Mutations in a nanobody against an XRE family transcriptional regulator

Target, an XRE family transcriptional regulator: MYPKLITAMREHNITEKDIARVLNIPYTTVRDRTKGKYSFTFEQAMLINKKLFPGYSSEELFEPKE

Starting nanobody, numbered sequentially along the chain: QVQLQESGGGLVQAGGSLRLSCTTSGFISDIPVLSWFRQAPGEEREFVGEIFTVLDLTRYADSVKGRFTISRDNAKNTFYLQMNSLKTEDTAVYYCARVVGGGKGGSESAYDPWGQGTQVTVSS

A model of the two together, with the target as the first chain:
């Protein structure tokens, strides 16, 4: 689970479906990552950061909950 | 390096429409997120809306939702703010700003550069 990513998504009205379109992967694959079942790859995290959240650092955005 | 310049402000009657432009000195594709703000005299800057150039995703403040639309034209290196159904409370200086790295608190250092602003005045 990525609590700061979830907060940023809410603040900017970015949905899991939007992320799926940016990454060109299924919505359910994104949902599994935002819910903490699996991790985004480094390449996926970089693309999310660069295209949707340039105002955030990647370490901050993708810091997992313990 | 990137410079932003707003234009298209002016005087308009309530209920009218106006389109603002934000022209960039660089390529529009080098701006992942562009935000519009406004500031009335004696007020803090207020978020109006933003566009994510990937997929042209947009969002708006509740006060303008349904009346304002953000778009862009890559060939002209320009972002637009279409303002419809204008109200006197929309009177303000309007700014565009590029979203950049996030500072703590997200207030000043989250945007660079800012445009110089364009005045919109809505008369009753």
């Amino acid at each position: 689970m990525y609590p700061k990513l979830i907060t940023a998504m809410r603040e900017h009205n970015i949905t899991e479906k939007d992320i799926a379109r940016v990454l060109n992967i299924p919505y359910t694959t994104v949902r599994d990552r935002t819910k903490g079942k699996y991790s985004f790859t480094f390449e996926q995290a970089m693309l999310i950061n660069k295209k949707l959240f340039p105002g955030y650092s990647s370490e901050e955005l993708f810091e997992p909950k313990e | 390096q990137v410079q932003l310049q707003e234009s298209g402000g002016g005087l308009v009657q309530a209920g009218g429409s106006l389109r603002l432009s934000c022209t960039t000195s660089g390529f529009i594709s080098d701006i992942p997120v562009l935000s519009w703000f406004r500031q009335a005299p004696g007020e803090e800057r207020e978020f109006v809306g933003e566009i994510f150039t990937v997929l042209d995703l947009t969002r708006y403040a509740d006060s303008v939702k349904g009346r304002f639309t953000i778009s862009r034209d890559n060939a002209k290196n320009t972002f637009y703010l279409q303002m419809n159904s204008l109200k006197t409370e929309d009177t303000a200086v309007y700014y565009c700003a590029r979203v950049v790295g996030g500072g703590k608190g997200g207030s000043e250092s989250a945007y660079d550069p800012w445009g110089q602003g364009t005045q919109v005045t809505v008369s009753s």

Every structure and every effect on binding described here was predicted by computation rather than measured.

Step 1. The mutation L57K replaced a leucine in the nanobody's CDR2 that rested against target D18. Predicted affinity was higher, and the variant became the template. The lysine still lay against D18, but now formed a salt bridge with it and a hydrogen bond to the backbone of target N13. Nearby, binder L55 gained contact with target D18 and L52, while binder V54 lost contact with target V22. The gain probably came from giving a carboxylate a charged partner in place of a hydrocarbon.

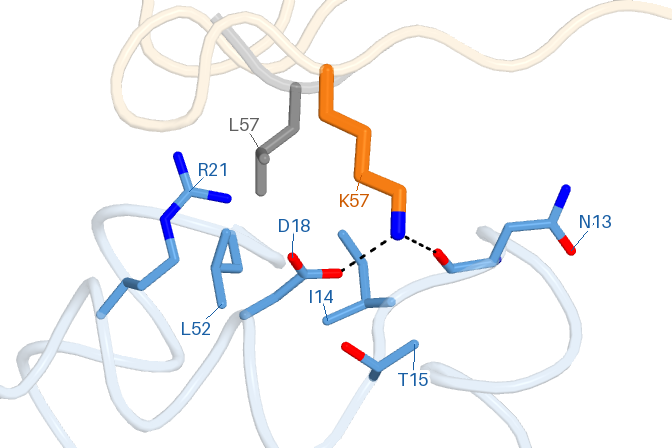
L57K beside target N13, D18 and R21, with the old side chain in gray, the new one in orange and target residues in blue. Only one of the repeated predictions is pictured each time, with dashes for its possible hydrogen bonds; the description keeps to bonds found in a majority of the models.

Step 2. L55V shortened the CDR2 leucine that nestled among target D18, R21, V22 and L52, all helical residues. The variant ranked lower and was set aside. Its position on the target could not be modelled reliably, so there were no new contacts to read. A shorter, beta-branched side chain may have been unable to span this patch.

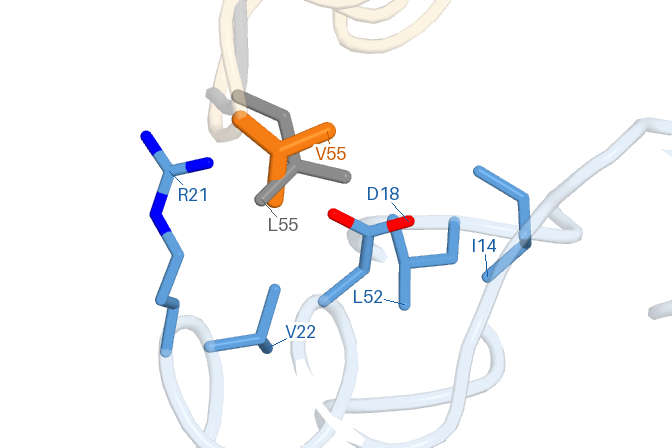
L55V with target I14, D18, R21, V22 and L52.

Step 3. In CDR1, V33I added a carbon to a valine that sat against target P54. Computed binding went down, and the template kept valine. The isoleucine still met P54, but binder R59 lost its hydrogen bond to the backbone of target E11 and its packing against E11 and N13. The extra bulk may have nudged the nanobody enough to disturb another part of the interface.

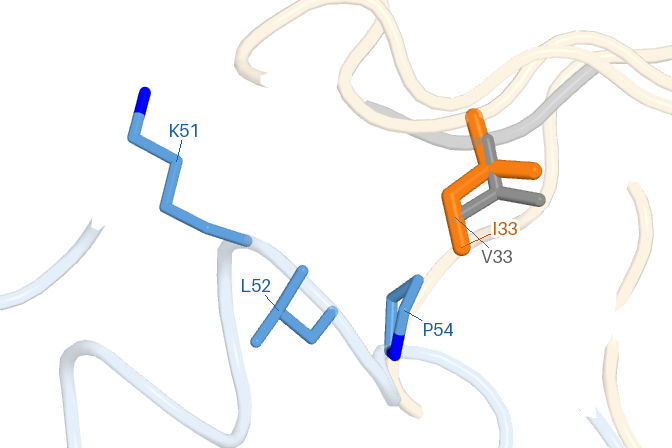
V33I near target K51, L52 and P54.

Step 4. G105H put a side chain on a CDR3 glycine that had no consistent contact with the target. Predicted binding was stronger, so H105 joined K57 in the template. The histidine hydrogen-bonded to target E11 and Y56 and lay against the tyrosine, while the backbones of binder H105 and K104 both bonded to that of target G55. An imidazole offers a flat face as well as polar nitrogens, which plausibly suited a site with an aromatic ring beside an acid.

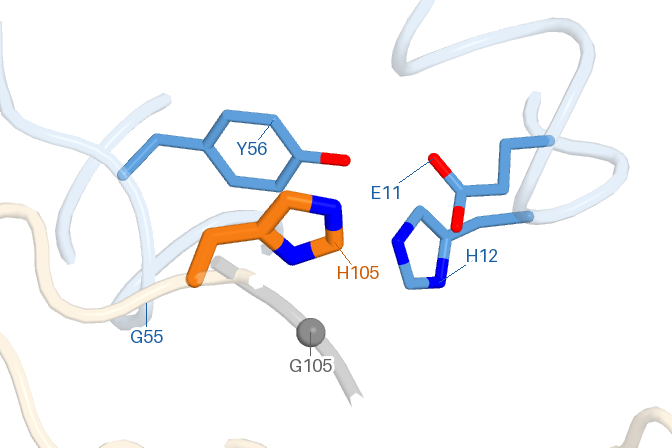
G105H with target E11, H12, G55 and Y56.

Step 5. Next door, K104D reversed the charge of a lysine whose contact was a main-chain hydrogen bond with target G55. The mutation was predicted to destabilize the complex and was not kept. The aspartate only grazed G55, and binder H105 lost its own main-chain bond to that residue. Since the lysine side chain had no steady target partner, the cost may have come through loop shape or overall charge.

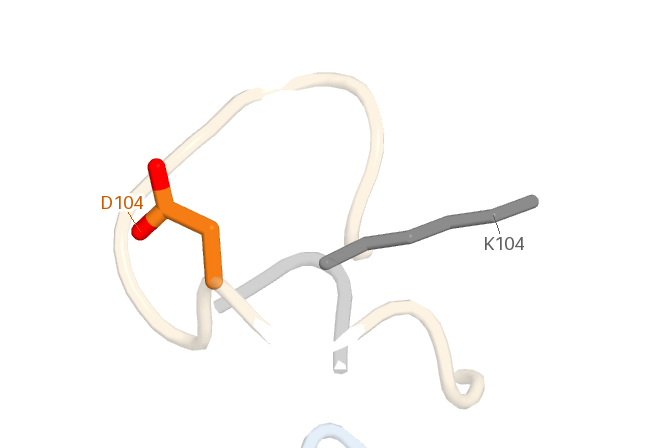
K104D, with the old binder laid onto the new pose and no target residue close enough to be drawn.

Step 6. V100R placed a long, positively charged side chain at a CDR3 position where valine only brushed target P54 and G55. Predicted affinity was about the same, and the template stayed as it was. The arginine made equally faint contact with those residues, apparently finding no partner for its charge. Binder K104 and H105 lost their main-chain bonds to target G55, which suggested that those bonds alone did not decide the ranking.

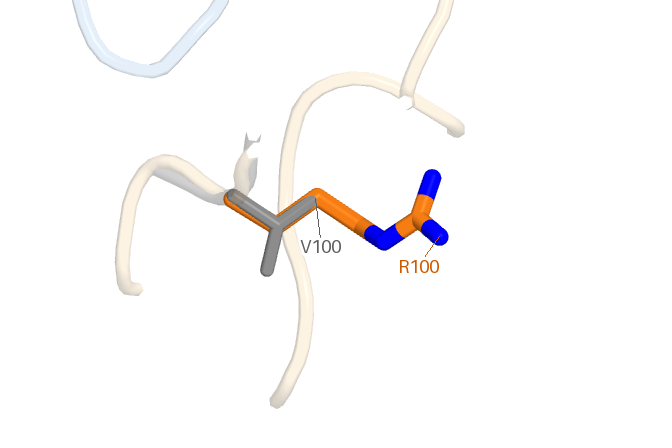
V100R, with no target residue near enough to be drawn.

Step 7. Back in CDR2, R59K exchanged one basic residue for another. The arginine had hydrogen-bonded to the backbone of target E11 and lain along H12 and N13, where a helix ran into a loop. Computed binding went down sharply, and arginine stayed. The lysine preserved the E11 bond and the H12 contact but no longer packed against N13, and binder K104 and H105 lost their main-chain bonds to target G55. Charge alone seemed insufficient, perhaps because the broad guanidinium group covered this surface better than an amine could.

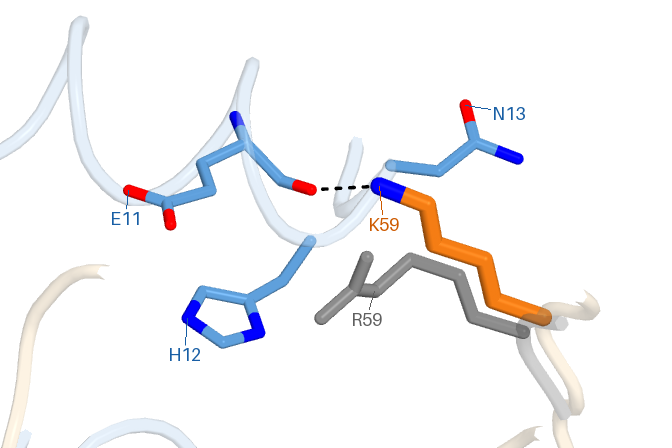
R59K beside target E11, H12 and N13.

Step 8. E50D removed a methylene from the CDR2 glutamate that hydrogen-bonded to target H12. This variant ranked far lower and was dropped. No dependable model of the complex emerged. One reasonable guess was that the shorter side chain left its carboxylate out of reach of the histidine.

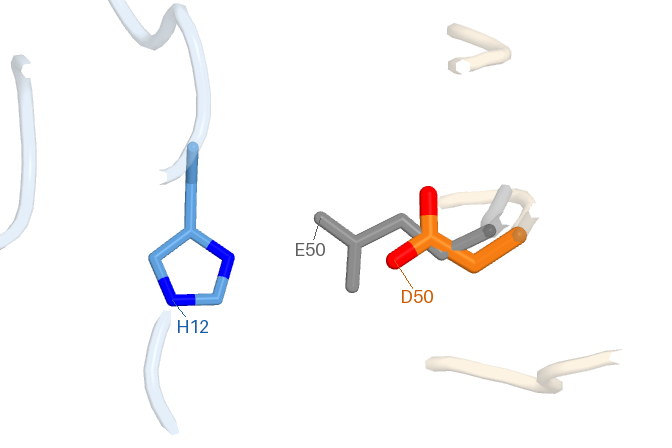
E50D with target H12.

Step 9. L55D put an acid in place of the binder leucine that contacted target D18, R21, V22 and L52. Predicted binding was much weaker, and the template retained leucine. The variant could not be placed with any certainty, but a carboxylate here would presumably be costly to bury against V22 and L52 and be repelled by D18, despite the nearby R21. Together with L55V, this suggested that the site needed both the length and the nonpolar character of leucine.

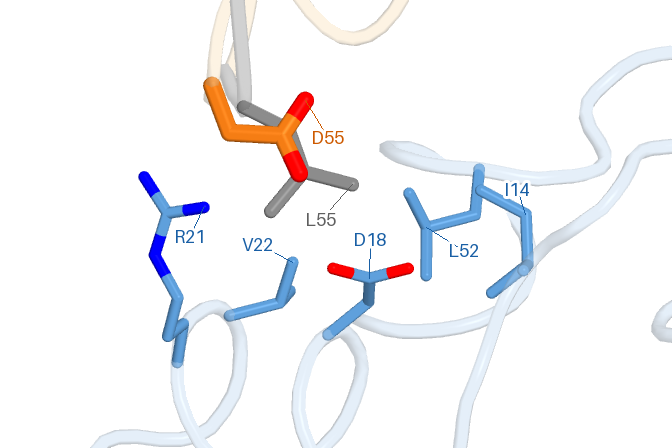
L55D, with the variant laid onto the earlier design's pose, among target I14, D18, R21, V22 and L52.

Step 10. G103P stiffened CDR3 at a glycine that lightly touched target G55, Y56 and S57. Predicted affinity was lower, so the glycine remained. The proline made no lasting contact with the target, and binder K104 lost its main-chain bond to target G55. Proline restricts backbone angles and has no amide hydrogen, either of which could have hindered the loop from lying along the target.

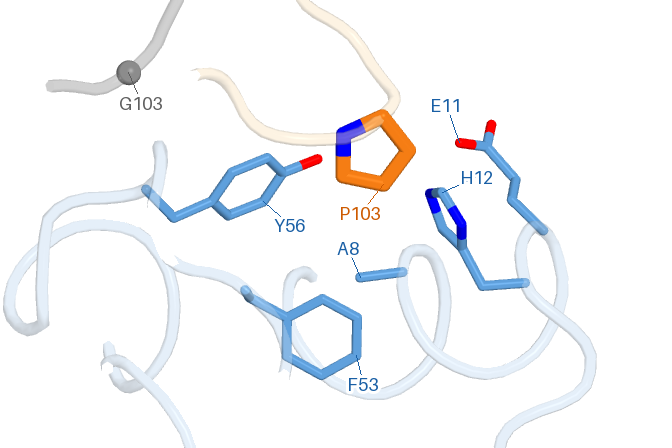
G103P, with the old binder laid onto the new pose, near target E11, H12, F53 and Y56.

Step 11. R59T substituted a short, neutral residue for the binder arginine that bonded to the backbone of target E11 and covered H12 and N13. The mutation was predicted to destabilize the complex greatly and was discarded. Threonine managed only a glancing contact with N13. Binder E50 lost its hydrogen bond to target H12, and binder V99 and G101 lost their contacts with target P54, although the backbone of binder G103 gained a bond to target Y56. As with lysine, the likely problem was the loss of arginine's reach and flat polar head.

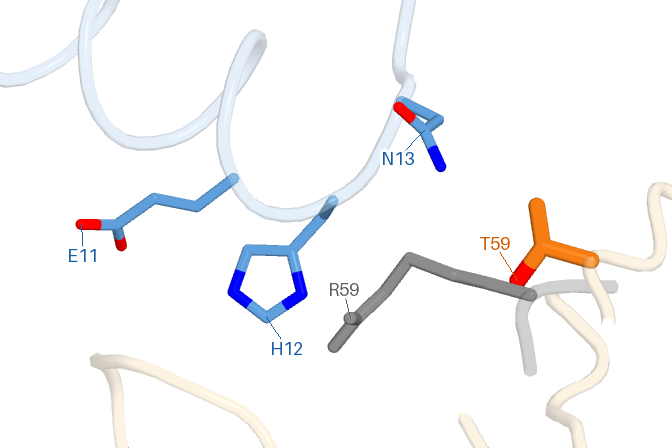
R59T beside target E11, H12 and N13.

Step 12. V100Q introduced a neutral amide at the CDR3 valine that skimmed target P54 and G55. Computed binding went up, and Q100 was carried forward with K57 and H105. The glutamine itself made only slight contact with P54, while the main-chain hydrogen bond to that proline passed from binder G101 to G102. The side-chain contacts did not explain the gain. A small rearrangement of the loop may have helped, though simply removing valine was unlikely to be enough, since arginine had brought no benefit.

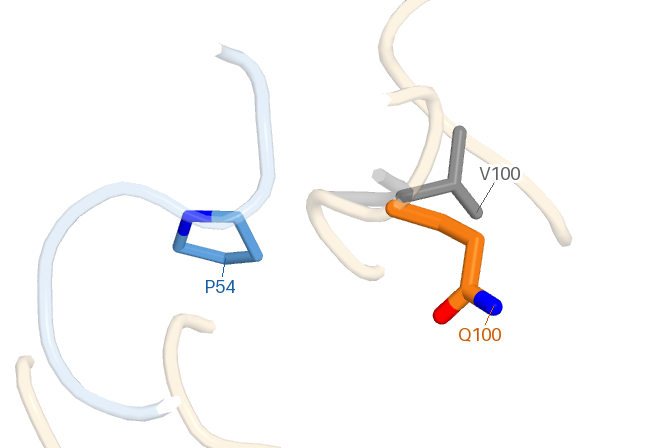
V100Q with target P54.

Step 13. K57S cut back the binder lysine that formed a salt bridge with target D18 and a hydrogen bond to the backbone of N13. The variant ranked far below the template, which was left unchanged. Serine had no persistent target contact. The backbone of binder L55 gained a bond to target R21, but binder G102 and G103 lost their main-chain bonds to target P54 and G55. Serine most likely lacked both the length and the charge to engage D18.

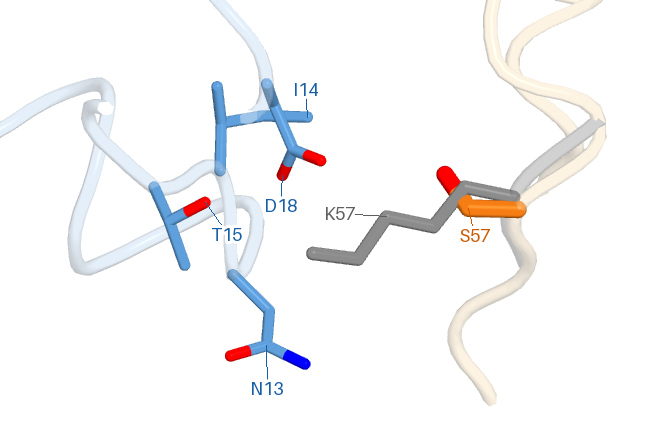
K57S with target N13, I14, T15 and D18.

Step 14. K57R put a guanidinium group in place of the lysine amine, at the binder position linking target D18 and the N13 backbone. Predicted affinity was much lower, and lysine was retained. The arginine made both the salt bridge and the hydrogen bond, but its charge sat close to that of target R21. Binder L55 lost contact with R21, and binder G102 and G103 again lost their main-chain bonds. Repulsion and crowding from the larger head group may have outweighed the preserved interactions.

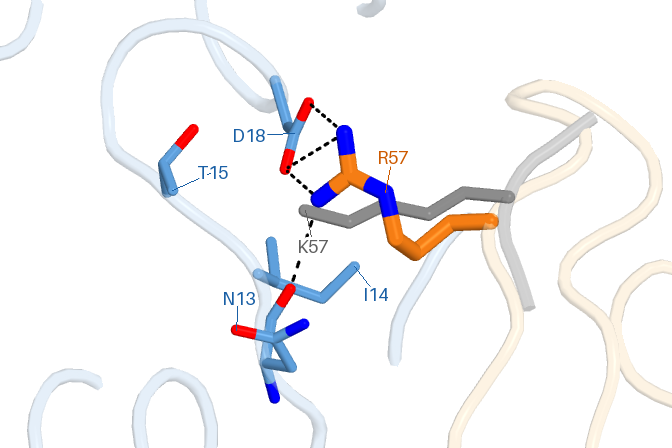
K57R with target N13, I14, T15 and D18.

Step 15. V99Y brought a large aromatic ring to a CDR3 position where valine leaned on target P54. Computed binding went down steeply, and the mutation was not adopted. The modelling gave no trustworthy arrangement of the two proteins. Tyrosine was perhaps too large for the space beside the proline, as even the modest enlargement of binder V33 had seemed to be.

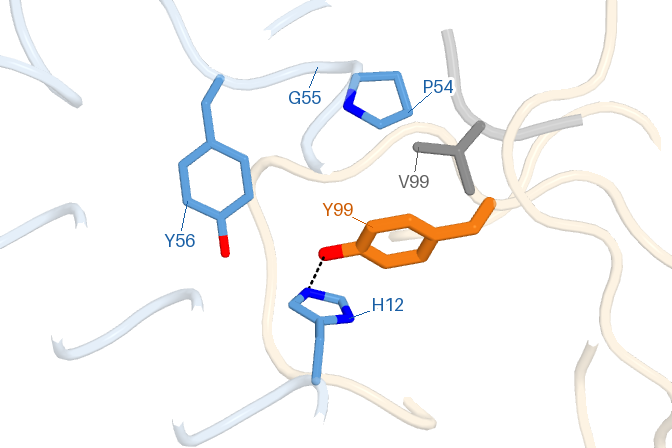
V99Y near target H12, P54, G55 and Y56.

Step 16. K57Q swapped the binder lysine that engaged target D18 and the N13 backbone for a fairly long, uncharged polar residue. Predicted binding was far weaker, leaving the template as it was. The bound geometry was too uncertain for contacts to be assigned. Glutamine can donate hydrogen bonds but cannot form a salt bridge, so the missing charge opposite D18 was a likely cause.

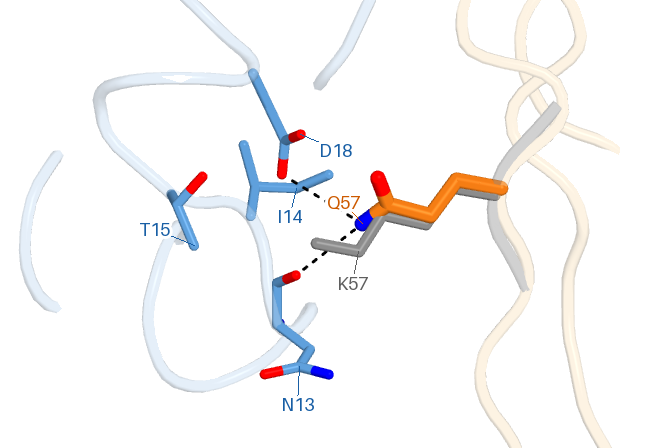
K57Q with target N13, I14, T15 and D18.

The best design was the template from step 12, L57K+G105H+V100Q. It ranked far higher than the starting nanobody, and its interface was predicted with confidence.

Final sequence: QVQLQESGGGLVQAGGSLRLSCTTSGFISDIPVLSWFRQAPGEEREFVGEIFTVLDKTRYADSVKGRFTISRDNAKNTFYLQMNSLKTEDTAVYYCARVQGGGKHGSESAYDPWGQGTQVTVSS

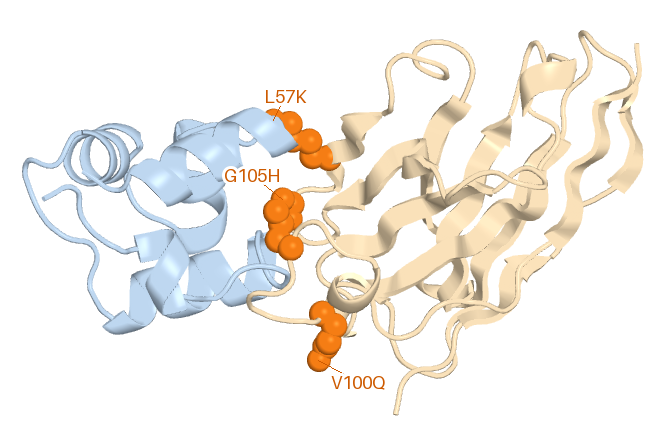
The whole final complex, with the target in pale blue, the binder in pale orange and the side chains of L57K+G105H+V100Q as orange spheres.

The predictions favored a closely fitted CDR2. Its polar positions called for glutamate at 50 to reach target H12, arginine at 59 to engage target E11 and H12, and lysine at 57 to link target D18 with the N13 backbone. Even replacements of the same charge carried a large predicted cost at all three. Beside them, the models favored leucine at 55 against target D18, R21, V22 and L52, over a shorter or acidic residue. Binder F52 lay against target H12, I14 and L52, and binder P32 and V54 against target K51, but these were never varied.

Along the target's P54 to Y56 loop, the predictions favored compact valines at binder 33 and 99, glutamine at 100, and a glycine-rich stretch of CDR3 free to make main-chain hydrogen bonds, followed by histidine at 105 to meet target E11 and Y56. They argued against extra bulk around target P54, proline at binder 103 and aspartate at binder 104.